Side-chain swaps in an antibody against a THAP4-like beta-barrel protein

The target is the THAP4-like heme-binding beta-barrel domain-containing protein from Pentapetalae.

Target sequence: MEDVTATASPDIPMHPAIAPISYLLGTWKGQGEGGFPTINSFSYVEHLNFSHSGKPFIAYTQKTWKLNSGEPMHAESGFWRPKPDGSIEVVISQSTGLVEVQSF

Starting antibody Fv, numbered sequentially along each chain: VH: QVQLVQSGAEVKKPGASVKVSCKASGYTLTSYNISWVRQAPGQGLEWMGWINPRIGYTSYNQKLQGRVTMTTDTSTSTAYMELRSLRSDDTAVYYCARDSEDSKGQLAYWGQGTLVTVSS VL: DIVMTQSPDSLAVSLGERATINCKSSQSVLLFRLGRNLLTWYQQKPGQPPKLLIYWASTRASGVPDRFSGSGSGTDFTLTISSLQAEDVAVYYCQSLKGPRLTFGQGTKLEIK

Every structure and binding effect described here is computed rather than measured.

The first mutant carries light-chain R33W and W56N, and its predicted interface is less stable than that of the start, which remains the working design. Before the swaps, R33 forms salt bridges with target E76 and E100 and rests on W80 and I92, while W56 covers target K29 and G30. The mutant cannot be placed reliably, but losing the positive charge, the broad ring or both may explain the drop.

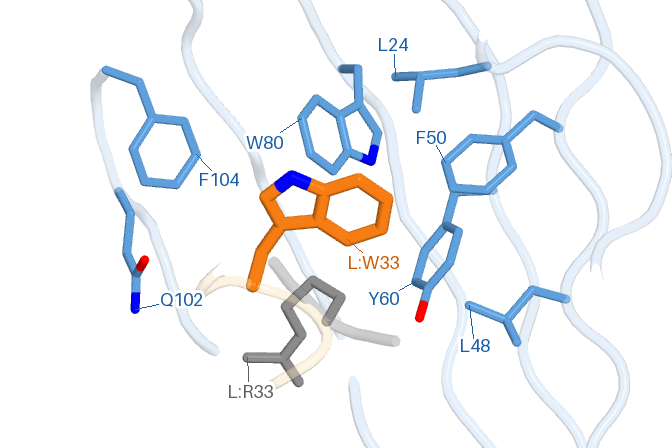
Light-chain R33W near target W80, Q102 and F104, with the old side chain gray, the new one orange and target residues blue. Throughout, dashed lines are the polar contacts of just the one model drawn; the description keeps to bonds found in a majority of the models.

With light-chain L38V and G99A, the antibody ranks below the working design for predicted binding. L38 lies against target W28, and G99 only grazes target Y23. The new contacts are uncertain, though a shorter valine might fail to reach the tryptophan.

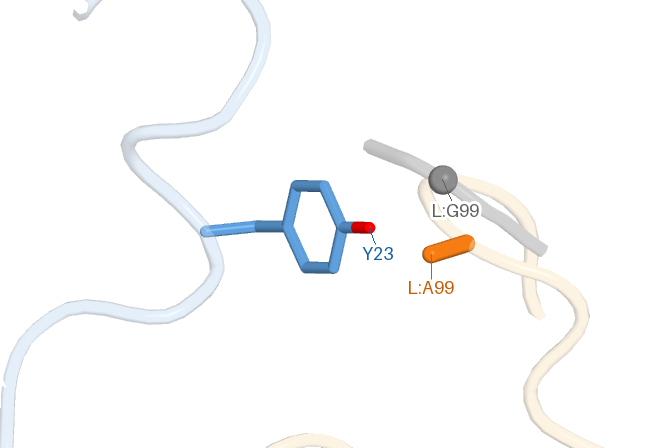
Light-chain G99A beside target Y23.

For heavy-chain Y57R with light-chain L31Q, expected affinity is badly compromised. Y57 sits on target A19 and S22 and hydrogen-bonds to the A19 backbone, while L31 touches target W28. No dependable model of the complex emerges, but both swaps put flexible, more polar side chains where nonpolar packing probably matters.

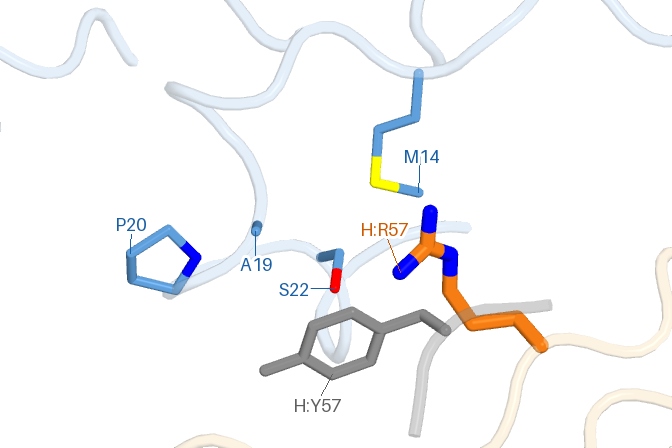
Heavy-chain Y57R near target A19, P20 and S22.

Under heavy-chain Y32T and light-chain R33V, modelled binding is worse, and the pose is unresolved. Y32 has no lasting contact with the target, so suspicion falls on valine's inability to replace the salt bridges to target E76 and E100. An indirect effect of Y32T remains possible.

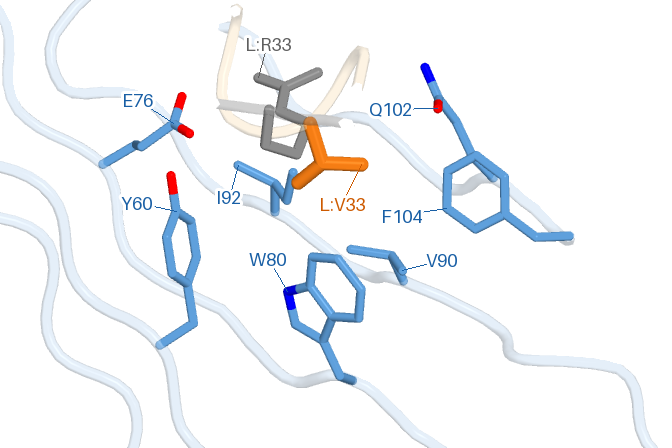
Light-chain R33V near target E76, W80 and I92.

The predicted outcome for heavy-chain R54N with light-chain F32Y is a wash, so the working design stays unchanged. Tyrosine keeps the phenylalanine's contacts with target W80, V90, Q102 and F104, suggesting room for a hydroxyl. N54 gives up the arginine's contact with target P10 and its hydrogen bond to the S9 backbone, and light-chain L97 leaves target W28. These losses are either cheap or offset.

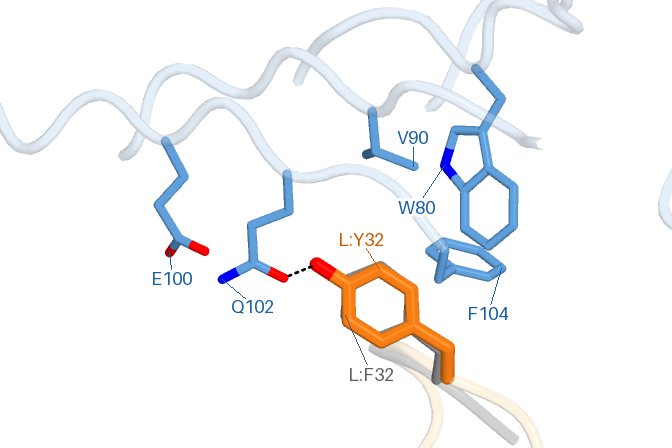
Light-chain F32Y among target W80, V90, Q102 and F104.

Light-chain R33N with L34R seems to help predicted binding greatly, and this mutant becomes the working design. The salt bridges to target E76 and E100 pass from position 33 to the new R34, which gives up the leucine's contact with target L48. The smaller N33 settles against target F104. Elsewhere, light-chain R36 reaches target L48, and light-chain Y55 hydrogen-bonds to the backbone of target K29. Moving the charge along by one residue may let the loop seat better while still serving the acidic patch, although neither swap is tested alone.

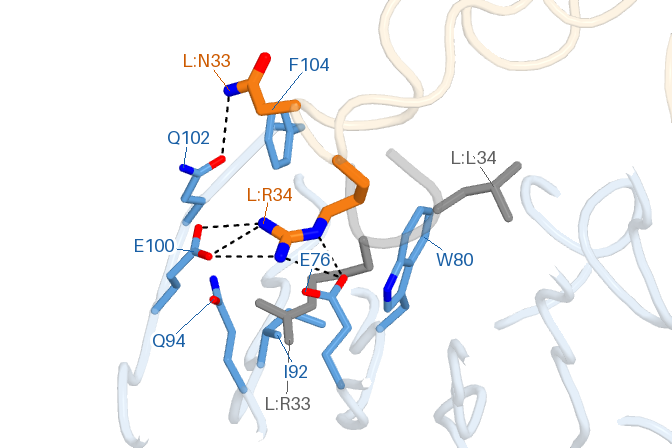
Light-chain R33N and L34R near target E76, E100 and F104, with the earlier binder overlaid on the new pose.

After heavy-chain Y57H and light-chain F32W, the modelled interface is less stable. Y57 rests on target A19 and P20 in the working design, whereas histidine only brushes A19 and S22. W32 keeps target W80 and F104 but loses I88, perhaps because the larger ring fits differently. Light-chain R36 trades target L48 for Y44, light-chain N33 leaves target F104, and light-chain Y55 loses its hydrogen bond.

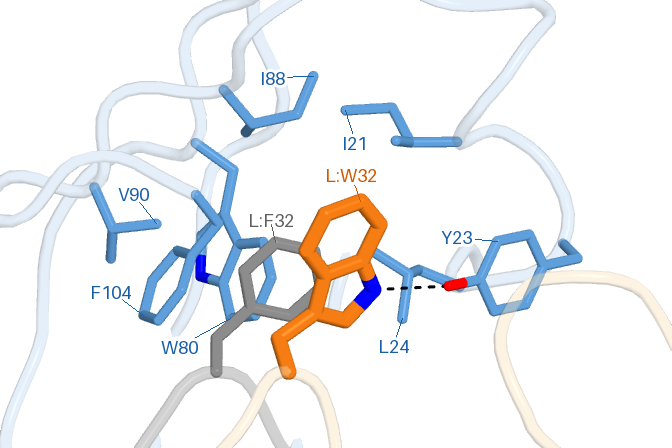
Light-chain F32W among target W80, I88 and F104.

Heavy-chain D102S with light-chain L97N ranks far below the working design for computed binding. Position 102 keeps its hydrogen bond to target K29, which joins backbone atoms and needs no particular side chain. N97, however, loses the leucine's packing against target Y23 and W28, and light-chain Y55 no longer bonds to target K29. Lost nonpolar cover on the aromatic rings is the more visible explanation.

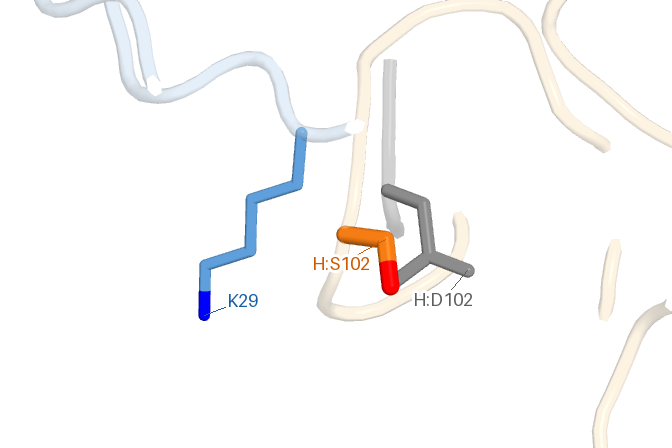
Heavy-chain D102S beside target K29.

For heavy-chain Y57E and K104L, predicted affinity is severely compromised, and no trustworthy pose is found. Y57 normally covers target A19 and P20, and K104 lies along target W28. Glutamate is probably a poor partner for that nonpolar patch, while leucine lacks the reach and charged tip of lysine.

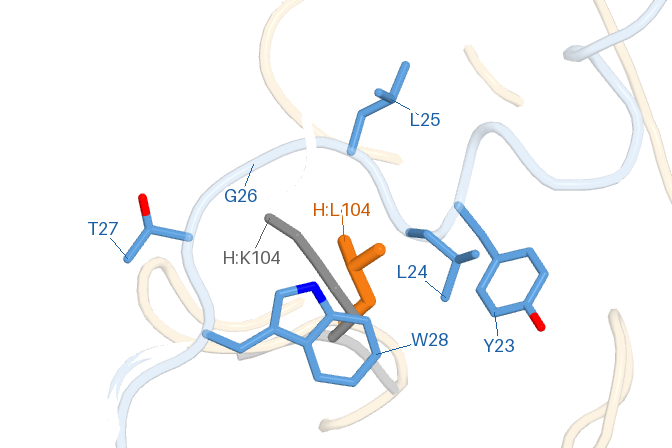
Heavy-chain K104L near target L25 and W28, with the mutant overlaid on the earlier design's pose.

Under heavy-chain N33H and light-chain G99H, computed binding is better, and both swaps join the working design. The old residues scarcely reach target Y23. Now H33 presses against target S22 and Y23, while H99 hydrogen-bonds to Y23 and packs against it and target I88. Histidine offers both a flat ring and polar nitrogens, a natural match for tyrosine. These additions apparently outweigh light-chain P100 leaving target Y23 and light-chain R36 leaving target L48.

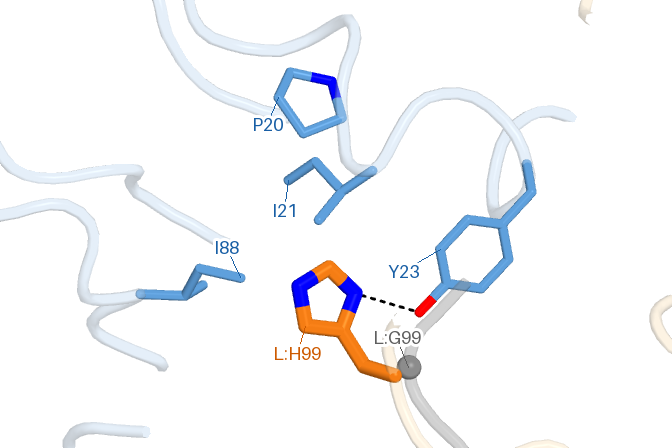
Light-chain G99H near target Y23 and I88.

After heavy-chain Y57F and E101K, the interface is predicted to be much less stable. F57 still covers target A19 and P20. K101 loses only a faint touch on target T27, and light-chain Y55 slips off target G30. These small contact changes do not explain so large a drop, though the charge reversal could contribute.

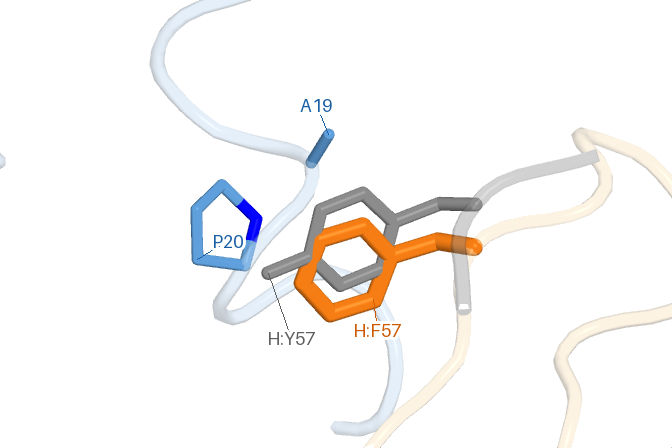
Heavy-chain Y57F beside target A19 and P20.

Compared with the working design, heavy-chain I55V with light-chain F32V ranks far lower for predicted binding. I55 contacts target M14 and A19, and F32 fills a hydrophobic pocket formed by target L24, W80, I88, V90 and F104. The mutant's placement is uncertain, but both valines are smaller than what they replace and plausibly leave gaps.

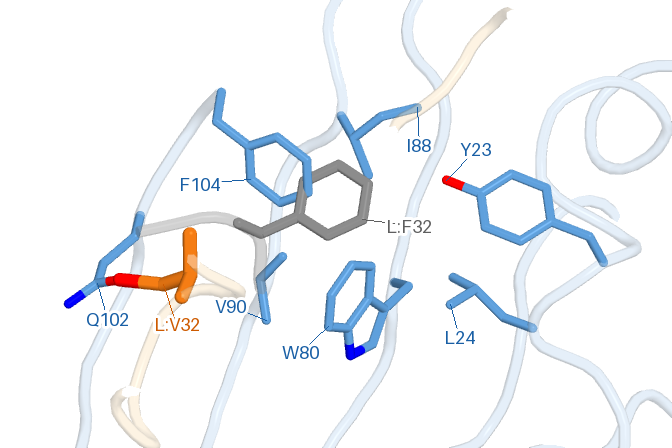
Light-chain F32V among target L24, W80, I88, V90 and F104.

For heavy-chain D102Q with light-chain F32M, expected affinity falls sharply. The backbone bond from position 102 to target K29 again survives. Methionine keeps target W80, V90 and F104 but misses L24 and I88. Light-chain H99 shifts from target I88 toward P20 and I21, and light-chain Y55 leaves target G30. The pocket may need the shape of a ring as well as hydrophobicity.

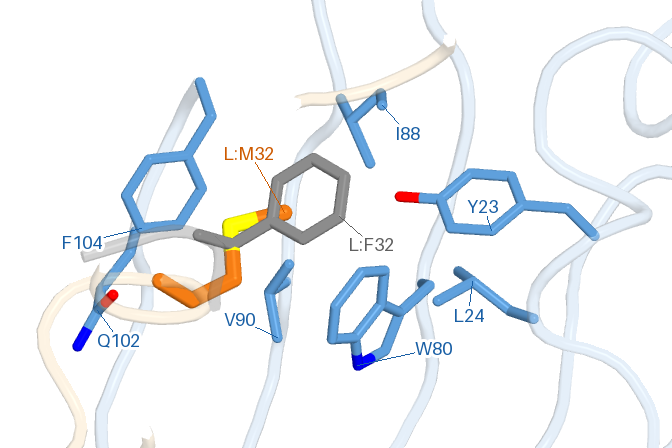
Light-chain F32M near target L24, W80, V90 and F104.

Under light-chain Y55E and W56I, modelled binding is far worse. Y55, a framework residue, lies over target K29 and G30 and bonds to the K29 backbone, while W56 spans target W28, K29, G30, E46 and L48. Afterward, E55 makes no stable contact, I56 merely skims G30, and light-chain T59 loses its bond to the target Q31 backbone, although some packing appears elsewhere. Glycine leaves a strand's backbone exposed, which probably suits flat aromatic partners.

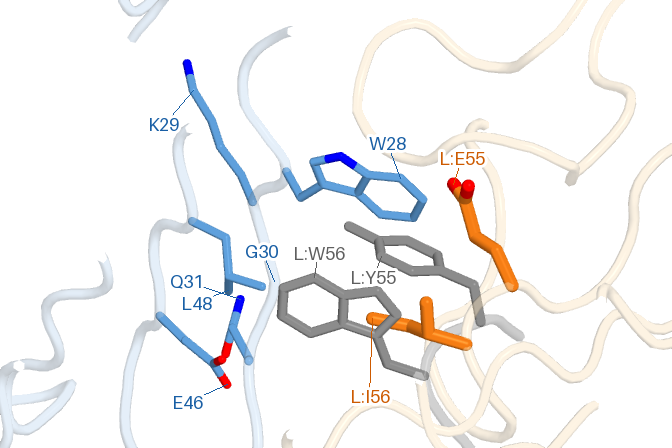
Light-chain Y55E and W56I along target W28, K29, G30 and Q31.

The computed outcome for light-chain F32D and S58I is a large loss. Position 58 stays peripheral, near target Q31. D32 retains only target W80 and F104, and putting a charge in that hydrophobic pocket is probably costly. Heavy-chain H33, N52 and I55 also lose contacts with target Y23, S22 and A19, respectively, while heavy-chain S103 and K104 gain others around target L25, G26 and K29.

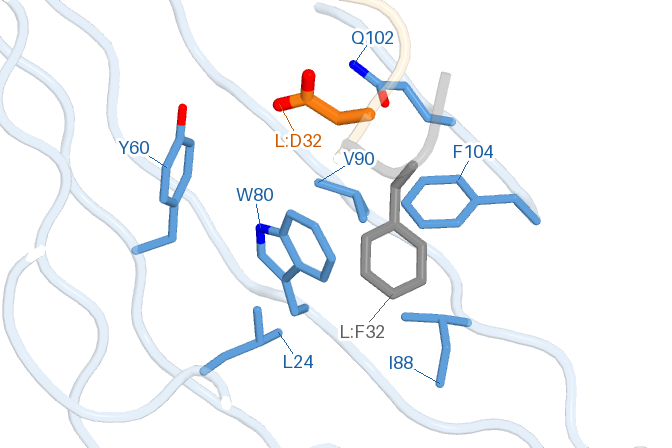
Light-chain F32D among target L24, W80, I88 and F104.

Heavy-chain S103V with light-chain R34F seems to hurt predicted binding badly. S103 sits against target W28, while R34 pairs with target E76 and E100 and leans on I92. There is no reliable picture of the new contacts, but phenylalanine cannot form those salt bridges, and branched valine might crowd the tryptophan.

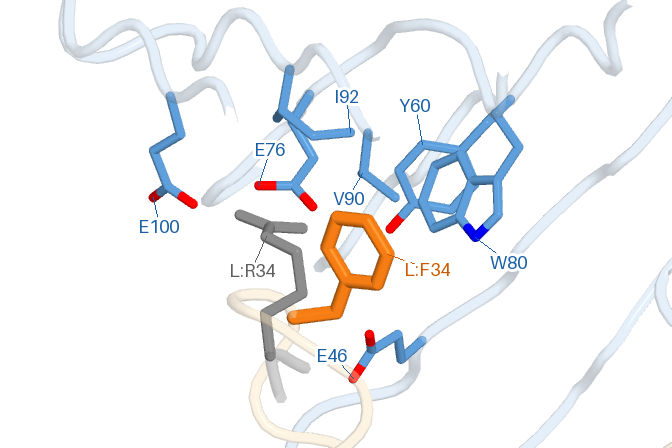
Light-chain R34F near target E76, I92 and E100, with the mutant overlaid on the earlier design's pose.

After heavy-chain N52K and K104V, the computed interface is far less stable. K52 still touches target S22 but loses the asparagine's hydrogen bond to it. V104 meets target Y23 and W28 but loses the lysine's bond to the L25 backbone, and light-chain Y55 comes off target G30. Packing alone appears to be a poor substitute for these polar links.

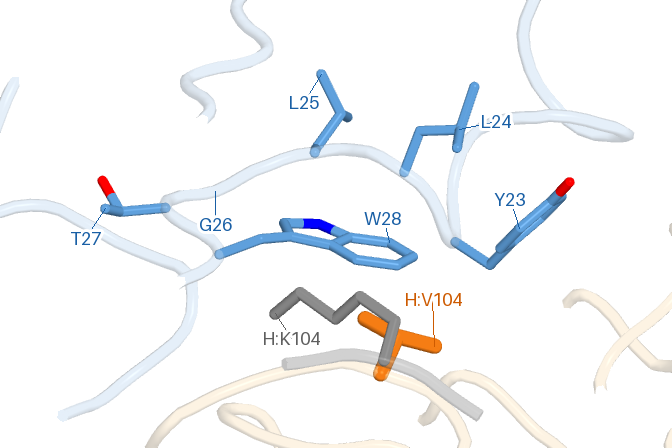
Heavy-chain K104V near target Y23, L25 and W28.

Light-chain R34P with Y55R ranks far below the working design for predicted binding, with no convincing pose. Proline removes the charge facing target E76 and E100 and may distort the loop, while arginine replaces the ring over target K29 and G30. Either swap could be responsible.

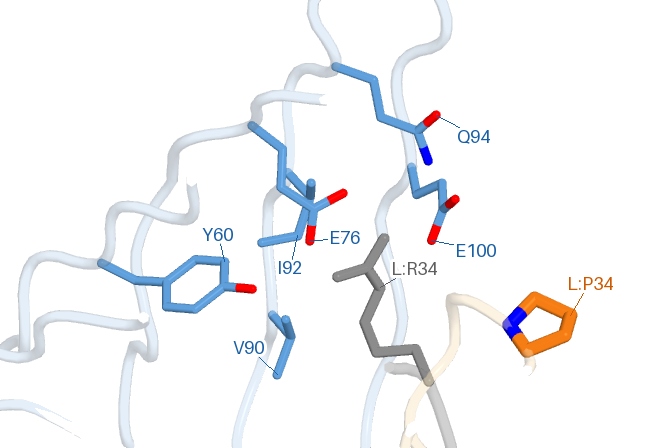
Light-chain R34P near target E76, I92 and E100, with the mutant overlaid on the earlier design's pose.

The best design overall carries light-chain R33N, L34R and G99H with heavy-chain N33H. It ranks far above the start for predicted binding, and its interface is modelled with confidence.

Final sequence: VH: QVQLVQSGAEVKKPGASVKVSCKASGYTLTSYHISWVRQAPGQGLEWMGWINPRIGYTSYNQKLQGRVTMTTDTSTSTAYMELRSLRSDDTAVYYCARDSEDSKGQLAYWGQGTLVTVSS VL: DIVMTQSPDSLAVSLGERATINCKSSQSVLLFNRGRNLLTWYQQKPGQPPKLLIYWASTRASGVPDRFSGSGSGTDFTLTISSLQAEDVAVYYCQSLKHPRLTFGQGTKLEIK

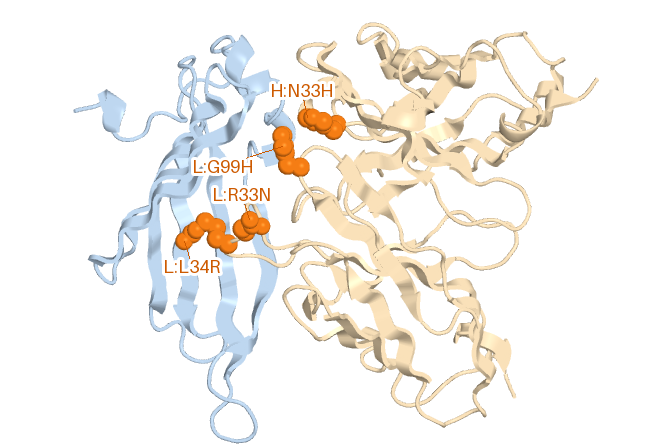
The whole final complex, with the target pale blue, the binder pale orange and side chains that differ from the start as orange spheres.

Because the swaps come in pairs, preferences at single positions are inferences. On the light chain, the predictions favor an arginine facing target E76 and E100, best placed at position 34 with asparagine at 33. They favor phenylalanine at light-chain 32 for the pocket around target W80 and F104, with tyrosine apparently tolerated in the starting design. Aromatic light-chain Y55 and W56 suit the target strand at K29 and G30, and light-chain L31, L38 and L97 supply nonpolar cover around target W28 and Y23.

Along the target helix, the predictions favor histidines at heavy-chain 33 and light-chain 99 around target Y23, heavy-chain N52 bonding to target S22, and heavy-chain I55 and Y57 over target A19. Heavy-chain K104 offers the length and polar tip to cross target W28 and bond to the L25 backbone.

The predictions argue against leaving the target's acidic patch without a positive partner, putting a small, flexible, oversized or charged residue in the hydrophobic pocket, stripping rings from the strand, or trading hydrogen bonds for packing alone. They also suggest caution at heavy-chain E101 and D102, where mutants fare poorly even though local contacts change little.